The target was an anti-anti-sigma factor from Legionella israelensis, or possibly one domain of it. Its binding site was a mostly helical surface, with some loop residues, that mixed hydrophobic, polar and charged side chains.

Target sequence: MNNPAYKLTTALTFETVVAVRENLFQHILSHHNNAIYLDLSGVKHCDSAGLALLIDVKKFCQKHDRQLMLTGVSKETQSLAEFCGIHDLLI

Starting minibinder, 65 residues: MMTKEELTDRRVYGQLNEEIIKLNGGKDGLKRAKAFIKEYETNPEFKKWYDDTVDDALELLEEQQ

The predicted pose of the binder on its target:
């Protein structure tokens, strides 16, 4: 049984979130694992739109009875999430 | 519990906070924060999607209590 992490390799910003969202939603719909693992270790920058995308994906996972698990979240991204008051939703 | 307005302000305009900018690359971080805010304020489709995720965050925060 293979449940590898989905690795994100682009920036997560207002410029990229539409394309990333579409790919992630297709991935979640195609996989029936109880958990969806997203590896953010390749993400060089994440703005507030990137955090919004992660919330959007978390709600989509919840709708489809999946648990969203993030790995490789940068210190900068964690700091933004804490300041925005949503760290506990994602981490 | 934060209101929608409070959470929106923190998520959109909090990127201009001096401490956040310092942690996110200084001048480059400021430039990116300004570009995000311009997009939020000038693109109604992006704003609607973003504002919907504020509602989602509030629902998720409520469920954790």

All structures and outcomes were computed rather than measured, with each effect obtained by comparing predicted interfaces. Each design added mutations to the template, meaning the best binder up to that point.

Design 1 carried p.Ala57Gly + p.Glu63Phe and ranked lower than the starting template. In binder helix 4, Ala57 had rested against target Ile55, which glycine hardly reached. Phenylalanine gave up the hydrogen bond from Glu63 to target Gln62 and found no lasting partner. Glycine also tends to destabilize helices, which may have added to the cost.

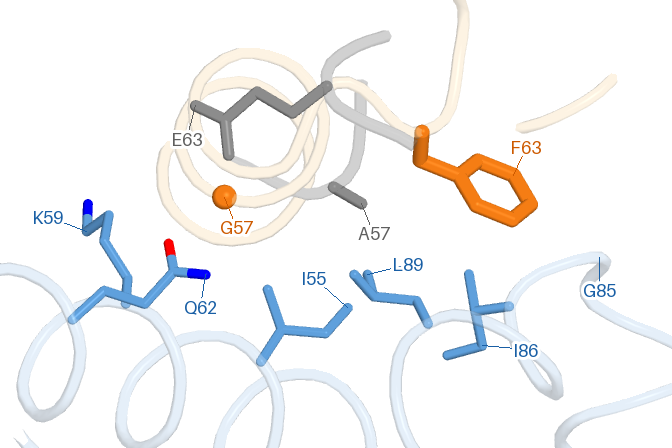
Mutations p.Ala57Gly + p.Glu63Phe near target Ile55 and Gln62, with old side chains gray, new ones orange and target residues blue. Dashes in these pictures mark polar contacts in a single prediction; the text counts only contacts that most of the models share.

With p.Asn24Leu + p.Phe36Ile in design 2, predicted affinity fell. Binder position 24 only grazed the target before and after. Ile36 met the same target residues as the phenylalanine had, Phe14, Ser48 and Ala49, so the contacts offered no clear explanation, although a branched side chain may have covered that patch less well than a ring.

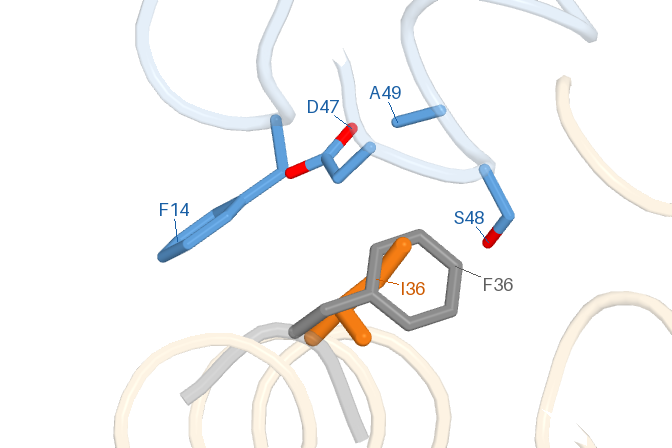
Mutation p.Phe36Ile beside target Phe14, Asp47, Ser48 and Ala49.

Design 3, p.Arg11Leu + p.Asn24Met, was predicted to boost binding. Like the arginine, binder Leu11 hydrogen-bonded through its backbone to target Ser48 and lay against target Cys84, but it brought no charge to this largely nonpolar area. In helix 2, Met24 settled against target Glu76, which asparagine had only brushed. Either change could have helped, and both entered the template.

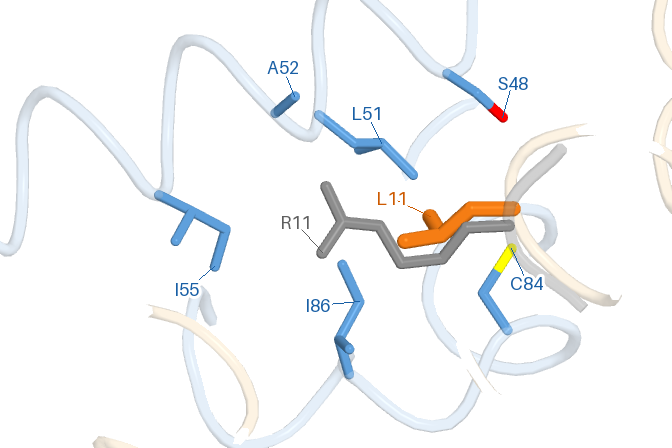
Mutation p.Arg11Leu among target Ser48, Leu51, Cys84 and Ile86.

Design 4 combined p.Ile21Val + p.Leu23Val + p.Thr53Val, and predicted affinity rose. Binder position 21 had no stable contact in either form, while Val23 kept target Glu76 but let go of Ser79. In helix 4, Val53 retained the threonine's contacts with target Ala52 and Asp56 and added Ile55. Exchanging a hydroxyl for a methyl plausibly suited that hydrophobic neighbour, though it was not tested alone. All three mutations were carried forward.

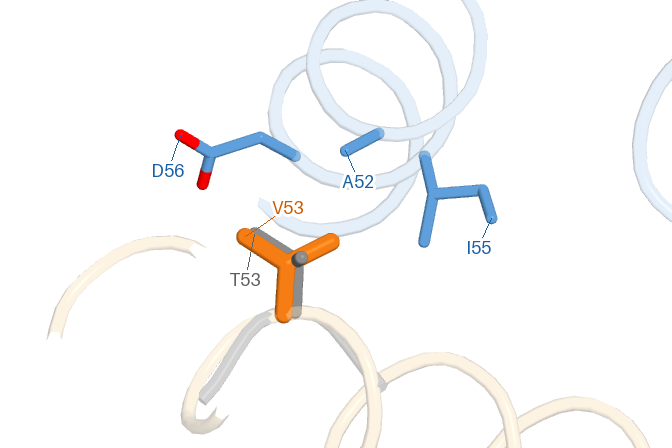
Mutation p.Thr53Val facing target Ala52, Ile55 and Asp56.

Design 5, p.Leu11His + p.Val23Arg, ranked far lower. Binder His11 kept the leucine's contacts, reached target Ile86 and formed a hydrogen bond to the backbone of target Cys84. However, Arg23 only skimmed target Glu76, and binder Ile20 and Ala57 lost their packing against target Leu80 and Ile55, respectively. An added hydrogen bond was thus no guarantee of a better prediction.

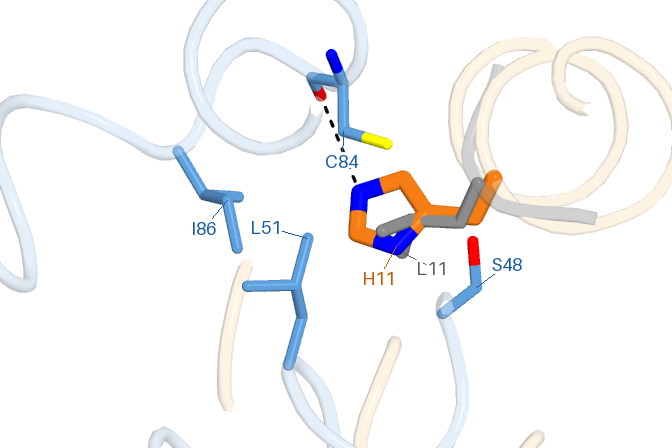
Mutation p.Leu11His near target Ser48, Cys84 and Ile86.

In design 6, p.Asn17Gly + p.Arg32Gln, predicted affinity fell sharply. Asn17, in a binder loop, had leaned on target Phe83, and glycine lost that contact. Gln32 preserved both the hydrogen bond and the packing with target His45. The loop therefore seemed the likelier cause, although removing the arginine's charge could also have mattered.

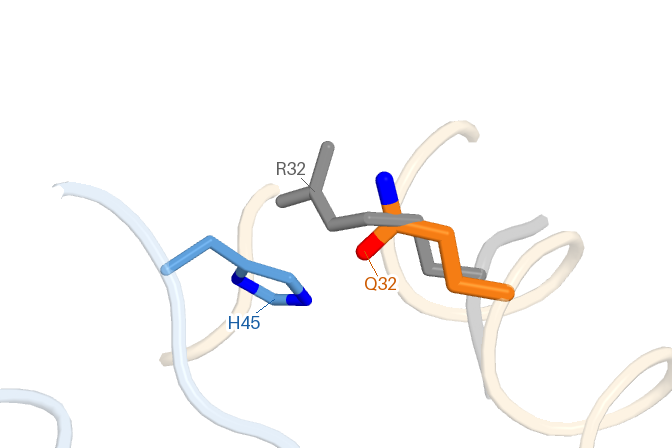
Mutation p.Arg32Gln beside target His45.

The pair p.Asn17Phe + p.Glu63Gly in design 7 was predicted to diminish binding greatly. Despite its size, binder Phe17 made no persistent contact, and nearby Ile20 also came away from target Phe83. Gly63 could not hydrogen-bond to target Gln62 as glutamate had. Asparagine may have supported a loop shape that neither glycine nor a bulky ring reproduced.

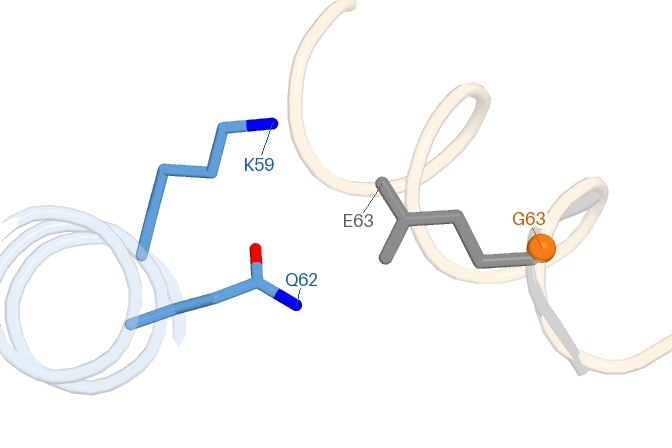
Mutation p.Glu63Gly near target Lys59 and Gln62.

Design 8 introduced p.Leu11Tyr + p.Arg32Ser and ranked far below the template. Binder Tyr11 added contact with target Ile86, but the short Ser32 lost the hydrogen bond to target His45 and scarcely reached it. Binder Tyr50 also lost its bond to the backbone of target Ser48, as it had alongside His11.

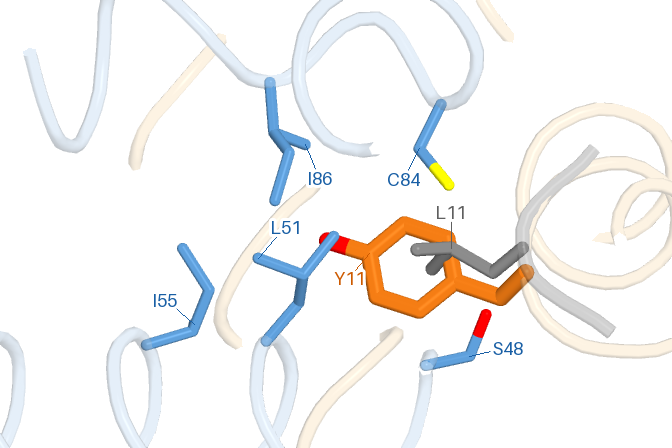
Mutation p.Leu11Tyr among target Ser48, Cys84 and Ile86.

For design 9, p.Leu11Tyr + p.Glu39Arg, predicted affinity dropped steeply. Binder position 39 stayed against target Phe14 despite the charge reversal. Tyr11 gained target Ala52 and Ile86, yet the Tyr50 hydrogen bond vanished again and binder Ile20 left target Leu80. A ring at position 11 may have displaced other parts of the interface.

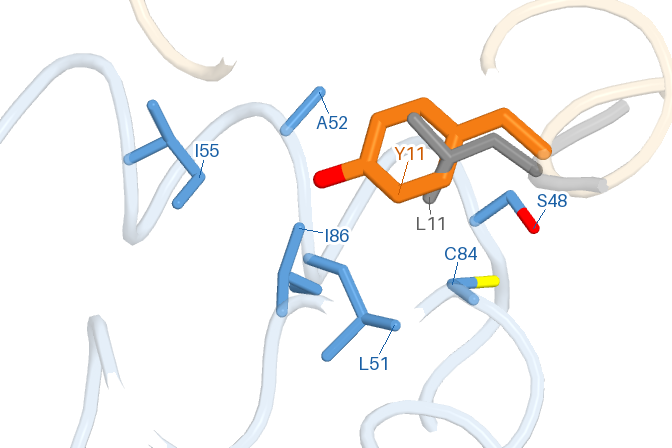
Mutation p.Leu11Tyr with target Ser48, Ala52, Cys84 and Ile86.

Design 10, p.Tyr50Leu + p.Leu60Ile, ranked about level with the template, which was retained. Binder Leu50 lost the hydrogen bond to target Ser48 and most of the packing against Ser48 and Ala52. Ile60 held target Lys58 and Leu89 but not Lys59. New contacts from binder Leu7 to target Cys84 and Ile86 may have compensated, or the tyrosine's bond may have been worth little.

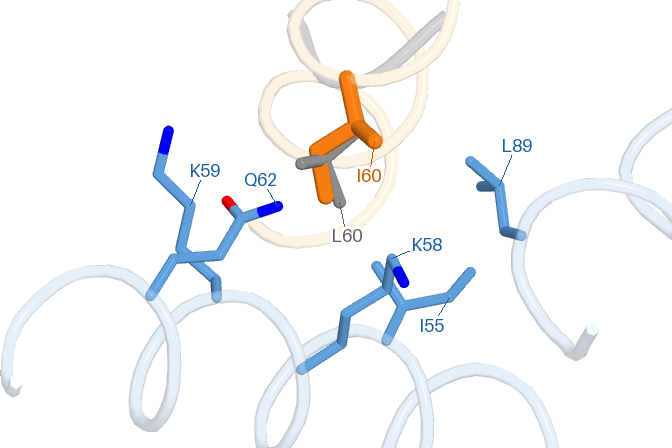
Mutation p.Leu60Ile near target Lys58, Lys59 and Leu89.

Design 11 brought together p.Arg10Phe + p.Leu61Asn + p.Glu63Asp and ranked much lower. Binder Arg10 had donated a hydrogen bond to the backbone of target Phe83, whereas phenylalanine could only lie against Phe83 and Cys84. Asn61 put a polar amide against target Leu89, and the shorter Asp63 no longer reached target Gln62. Any of these could have contributed.

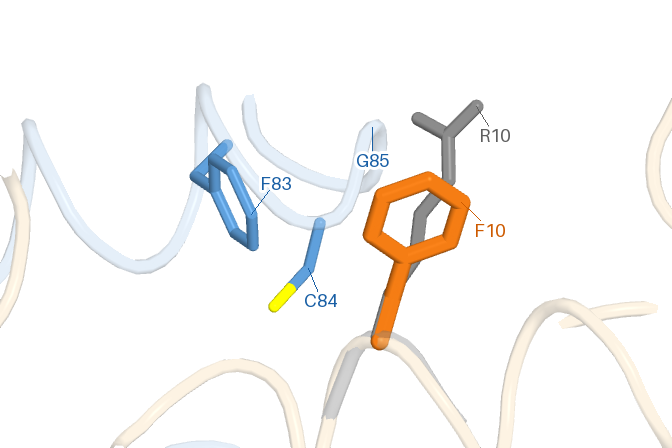
Mutation p.Arg10Phe beside target Phe83, Cys84 and Gly85.

With p.Leu11Tyr + p.Gly14Leu, design 12 showed a large fall in predicted affinity. Binder Tyr11 traded target Cys84 for Ile86, and Leu14 pressed on target Phe83, which glycine had hardly touched. Meanwhile, binder Gln15, Ile20 and Val23 all lost packing, suggesting that extra bulk in helix 1 unseated its neighbours. Tyr11 had now fared badly with three different partners, implicating it without isolating it.

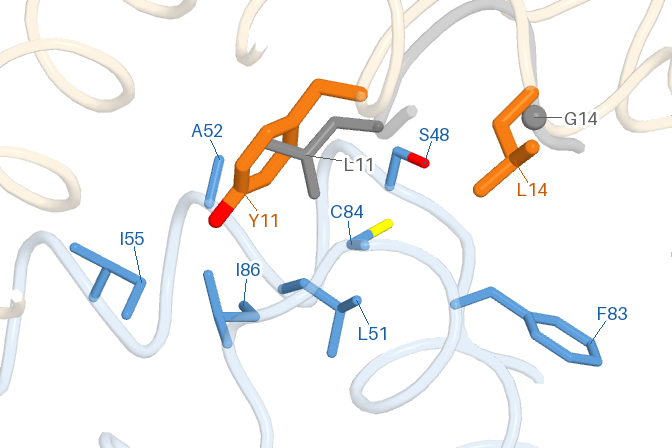
Mutations p.Leu11Tyr + p.Gly14Leu near target Ser48, Phe83, Cys84 and Ile86.

Design 13, p.Tyr50Phe + p.Asp56Ile, ranked higher. Binder Phe50 kept a ring against target Ser48 and Ala52 without the hydroxyl's hydrogen bond. The binder's Asp56 had sat close to the target's own Asp56. Isoleucine removed that pairing of negative charges, stayed against target Lys59 and added target Ile55. Less repulsion and more hydrophobic packing were plausible reasons, though the mutations were not separated. Both joined the template.

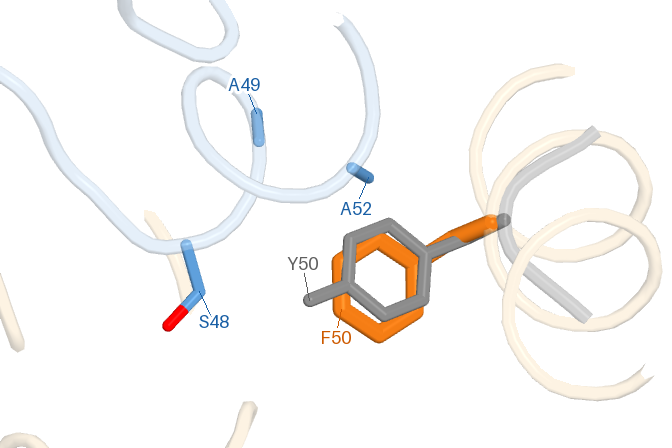
Mutation p.Tyr50Phe facing target Ser48, Ala49 and Ala52.

In design 14, p.Met24Ile + p.Arg32Ile was predicted to diminish binding. Binder Met24 had by then spanned target Glu76 and Leu80, but isoleucine reached only Leu80. Ile32 lost both the hydrogen bond and the packing with target His45. Both sites may have been better served by long, flexible side chains.

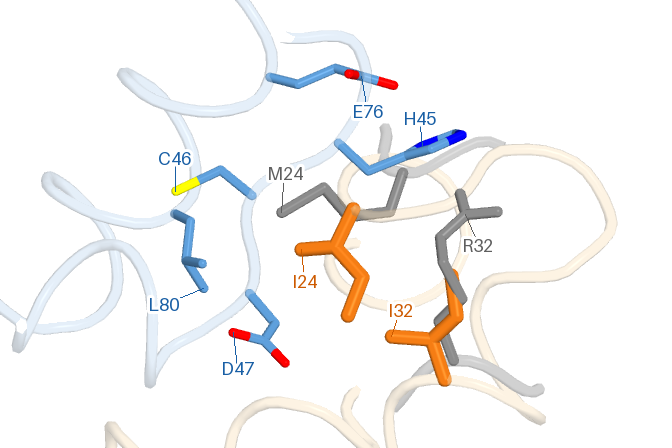
Mutations p.Met24Ile + p.Arg32Ile with target His45, Asp47, Glu76 and Leu80.

Design 15 carried p.Leu7Ile + p.Asn17Ala, and predicted affinity fell a long way. Binder Ile7 lost the leucine's contact with target Ile86. Ala17 did not engage target Phe83, and binder Ile20 parted from target Leu80 and Phe83. This again suggested that Asn17 helped position helix 2, although each replacement had come with another mutation.

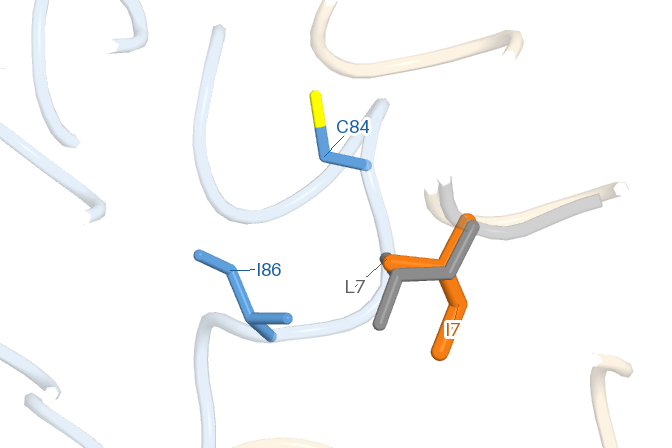
Mutation p.Leu7Ile beside target Cys84 and Ile86.

Design 16, p.Leu11Met + p.Leu60Ile, left predicted affinity essentially unchanged and was not adopted. Binder Met11 kept the leucine's contacts and added target Ile86, so a flexible chain apparently fitted where rings had not. Ile60 still met target Lys58 and Leu89. Binder Glu63 and Gln64 lost their hydrogen bonds, as they also had in design 10, without evident cost.

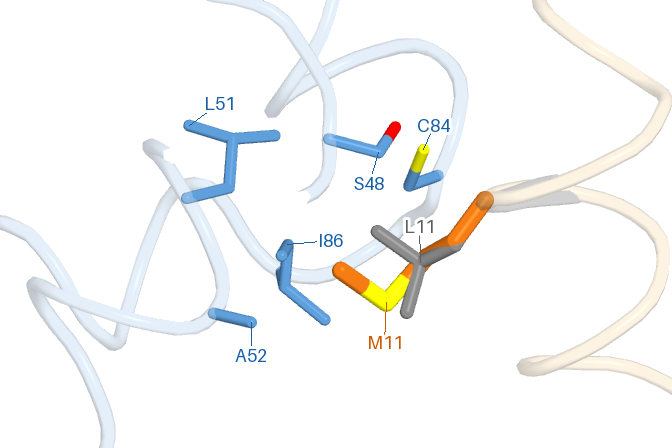
Mutation p.Leu11Met among target Ser48, Cys84 and Ile86.

Design 17 combined p.Arg10Lys + p.Gln15Trp + p.Val53Ile and ranked lower. Binder Lys10 preserved the bond to the backbone of target Phe83, and Ile53 kept the valine's partners. Trp15 bonded to target Ser48, though no longer to its backbone, and lay against target Asp47 and Leu80. Binder Phe36 and Ile20 lost those same residues, so the tryptophan may have crowded out existing contacts.

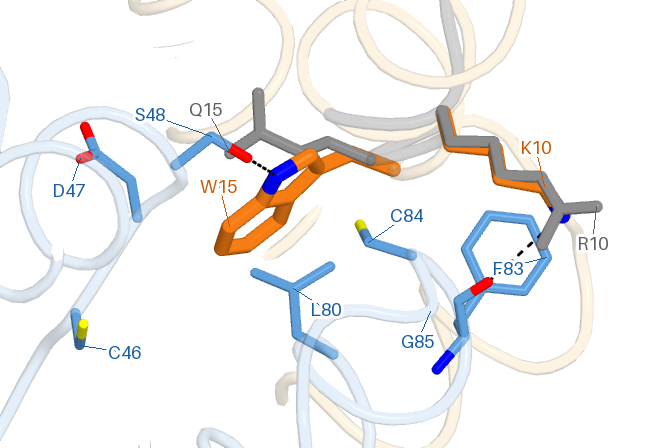
Mutations p.Arg10Lys + p.Gln15Trp near target Asp47, Ser48, Leu80 and Phe83.

With p.Ala35Leu + p.Gln64Gly, design 18 ranked about the same, and the template stood. Binder Leu35 touched target Phe14 just as alanine had. Gly64 gave up a hydrogen bond to the backbone of target Asp88, another sign that this bond near the binder's end probably mattered little.

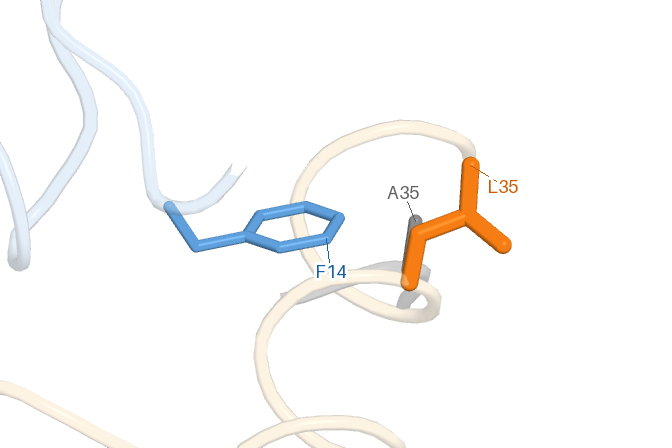
Mutation p.Ala35Leu beside target Phe14.

The best binder overall was design 13, which ranked far higher than the start and had a confidently predicted interface. It carried p.Arg11Leu + p.Ile21Val + p.Leu23Val + p.Asn24Met + p.Tyr50Phe + p.Thr53Val + p.Asp56Ile.

Its sequence: MMTKEELTDRLVYGQLNEEIVKVMGGKDGLKRAKAFIKEYETNPEFKKWFDDVVDIALELLEEQQ

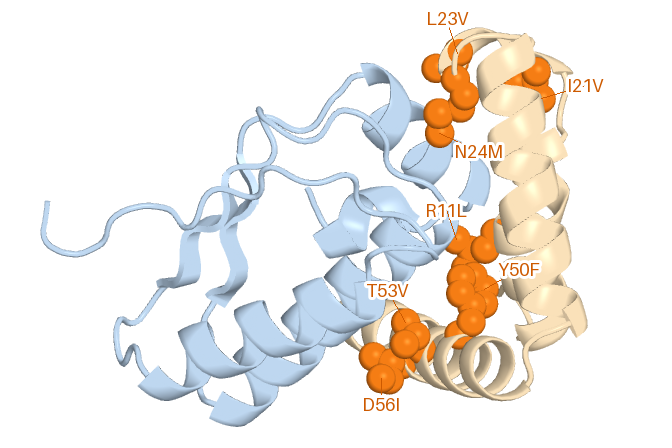
The whole final complex, with the target pale blue, the binder pale orange and side chains that differ from the start as orange spheres.

Taken together, the predictions favored a hydrophobic face on binder helix 4, with Phe50, Val53, Ile56 and Ala57 covering target Ala52 and Ile55. The unmutated binder Trp49 and Phe46 extended that face, and an aromatic Phe36 lay against target Phe14. Near target Cys84, they favored a nonpolar, ring-free leucine or methionine at binder position 11, with a hydrogen-bond donor at position 10 for the backbone of target Phe83. They also favored keeping binder Asn17, Ile20 and Met24 along target Phe83, Leu80 and Glu76, Gln15 at target Ser48, and Arg32 at target His45. Hydrogen bonds from binder positions 63 and 64 appeared dispensable.

Because mutations always came in groups, these preferences remained inferences. The features to avoid, as far as the predictions went, were rings at binder position 11, extra bulk at 14 or 15, replacement of Asn17 or Arg32, glycine at 57, and a negative charge facing target Asp56.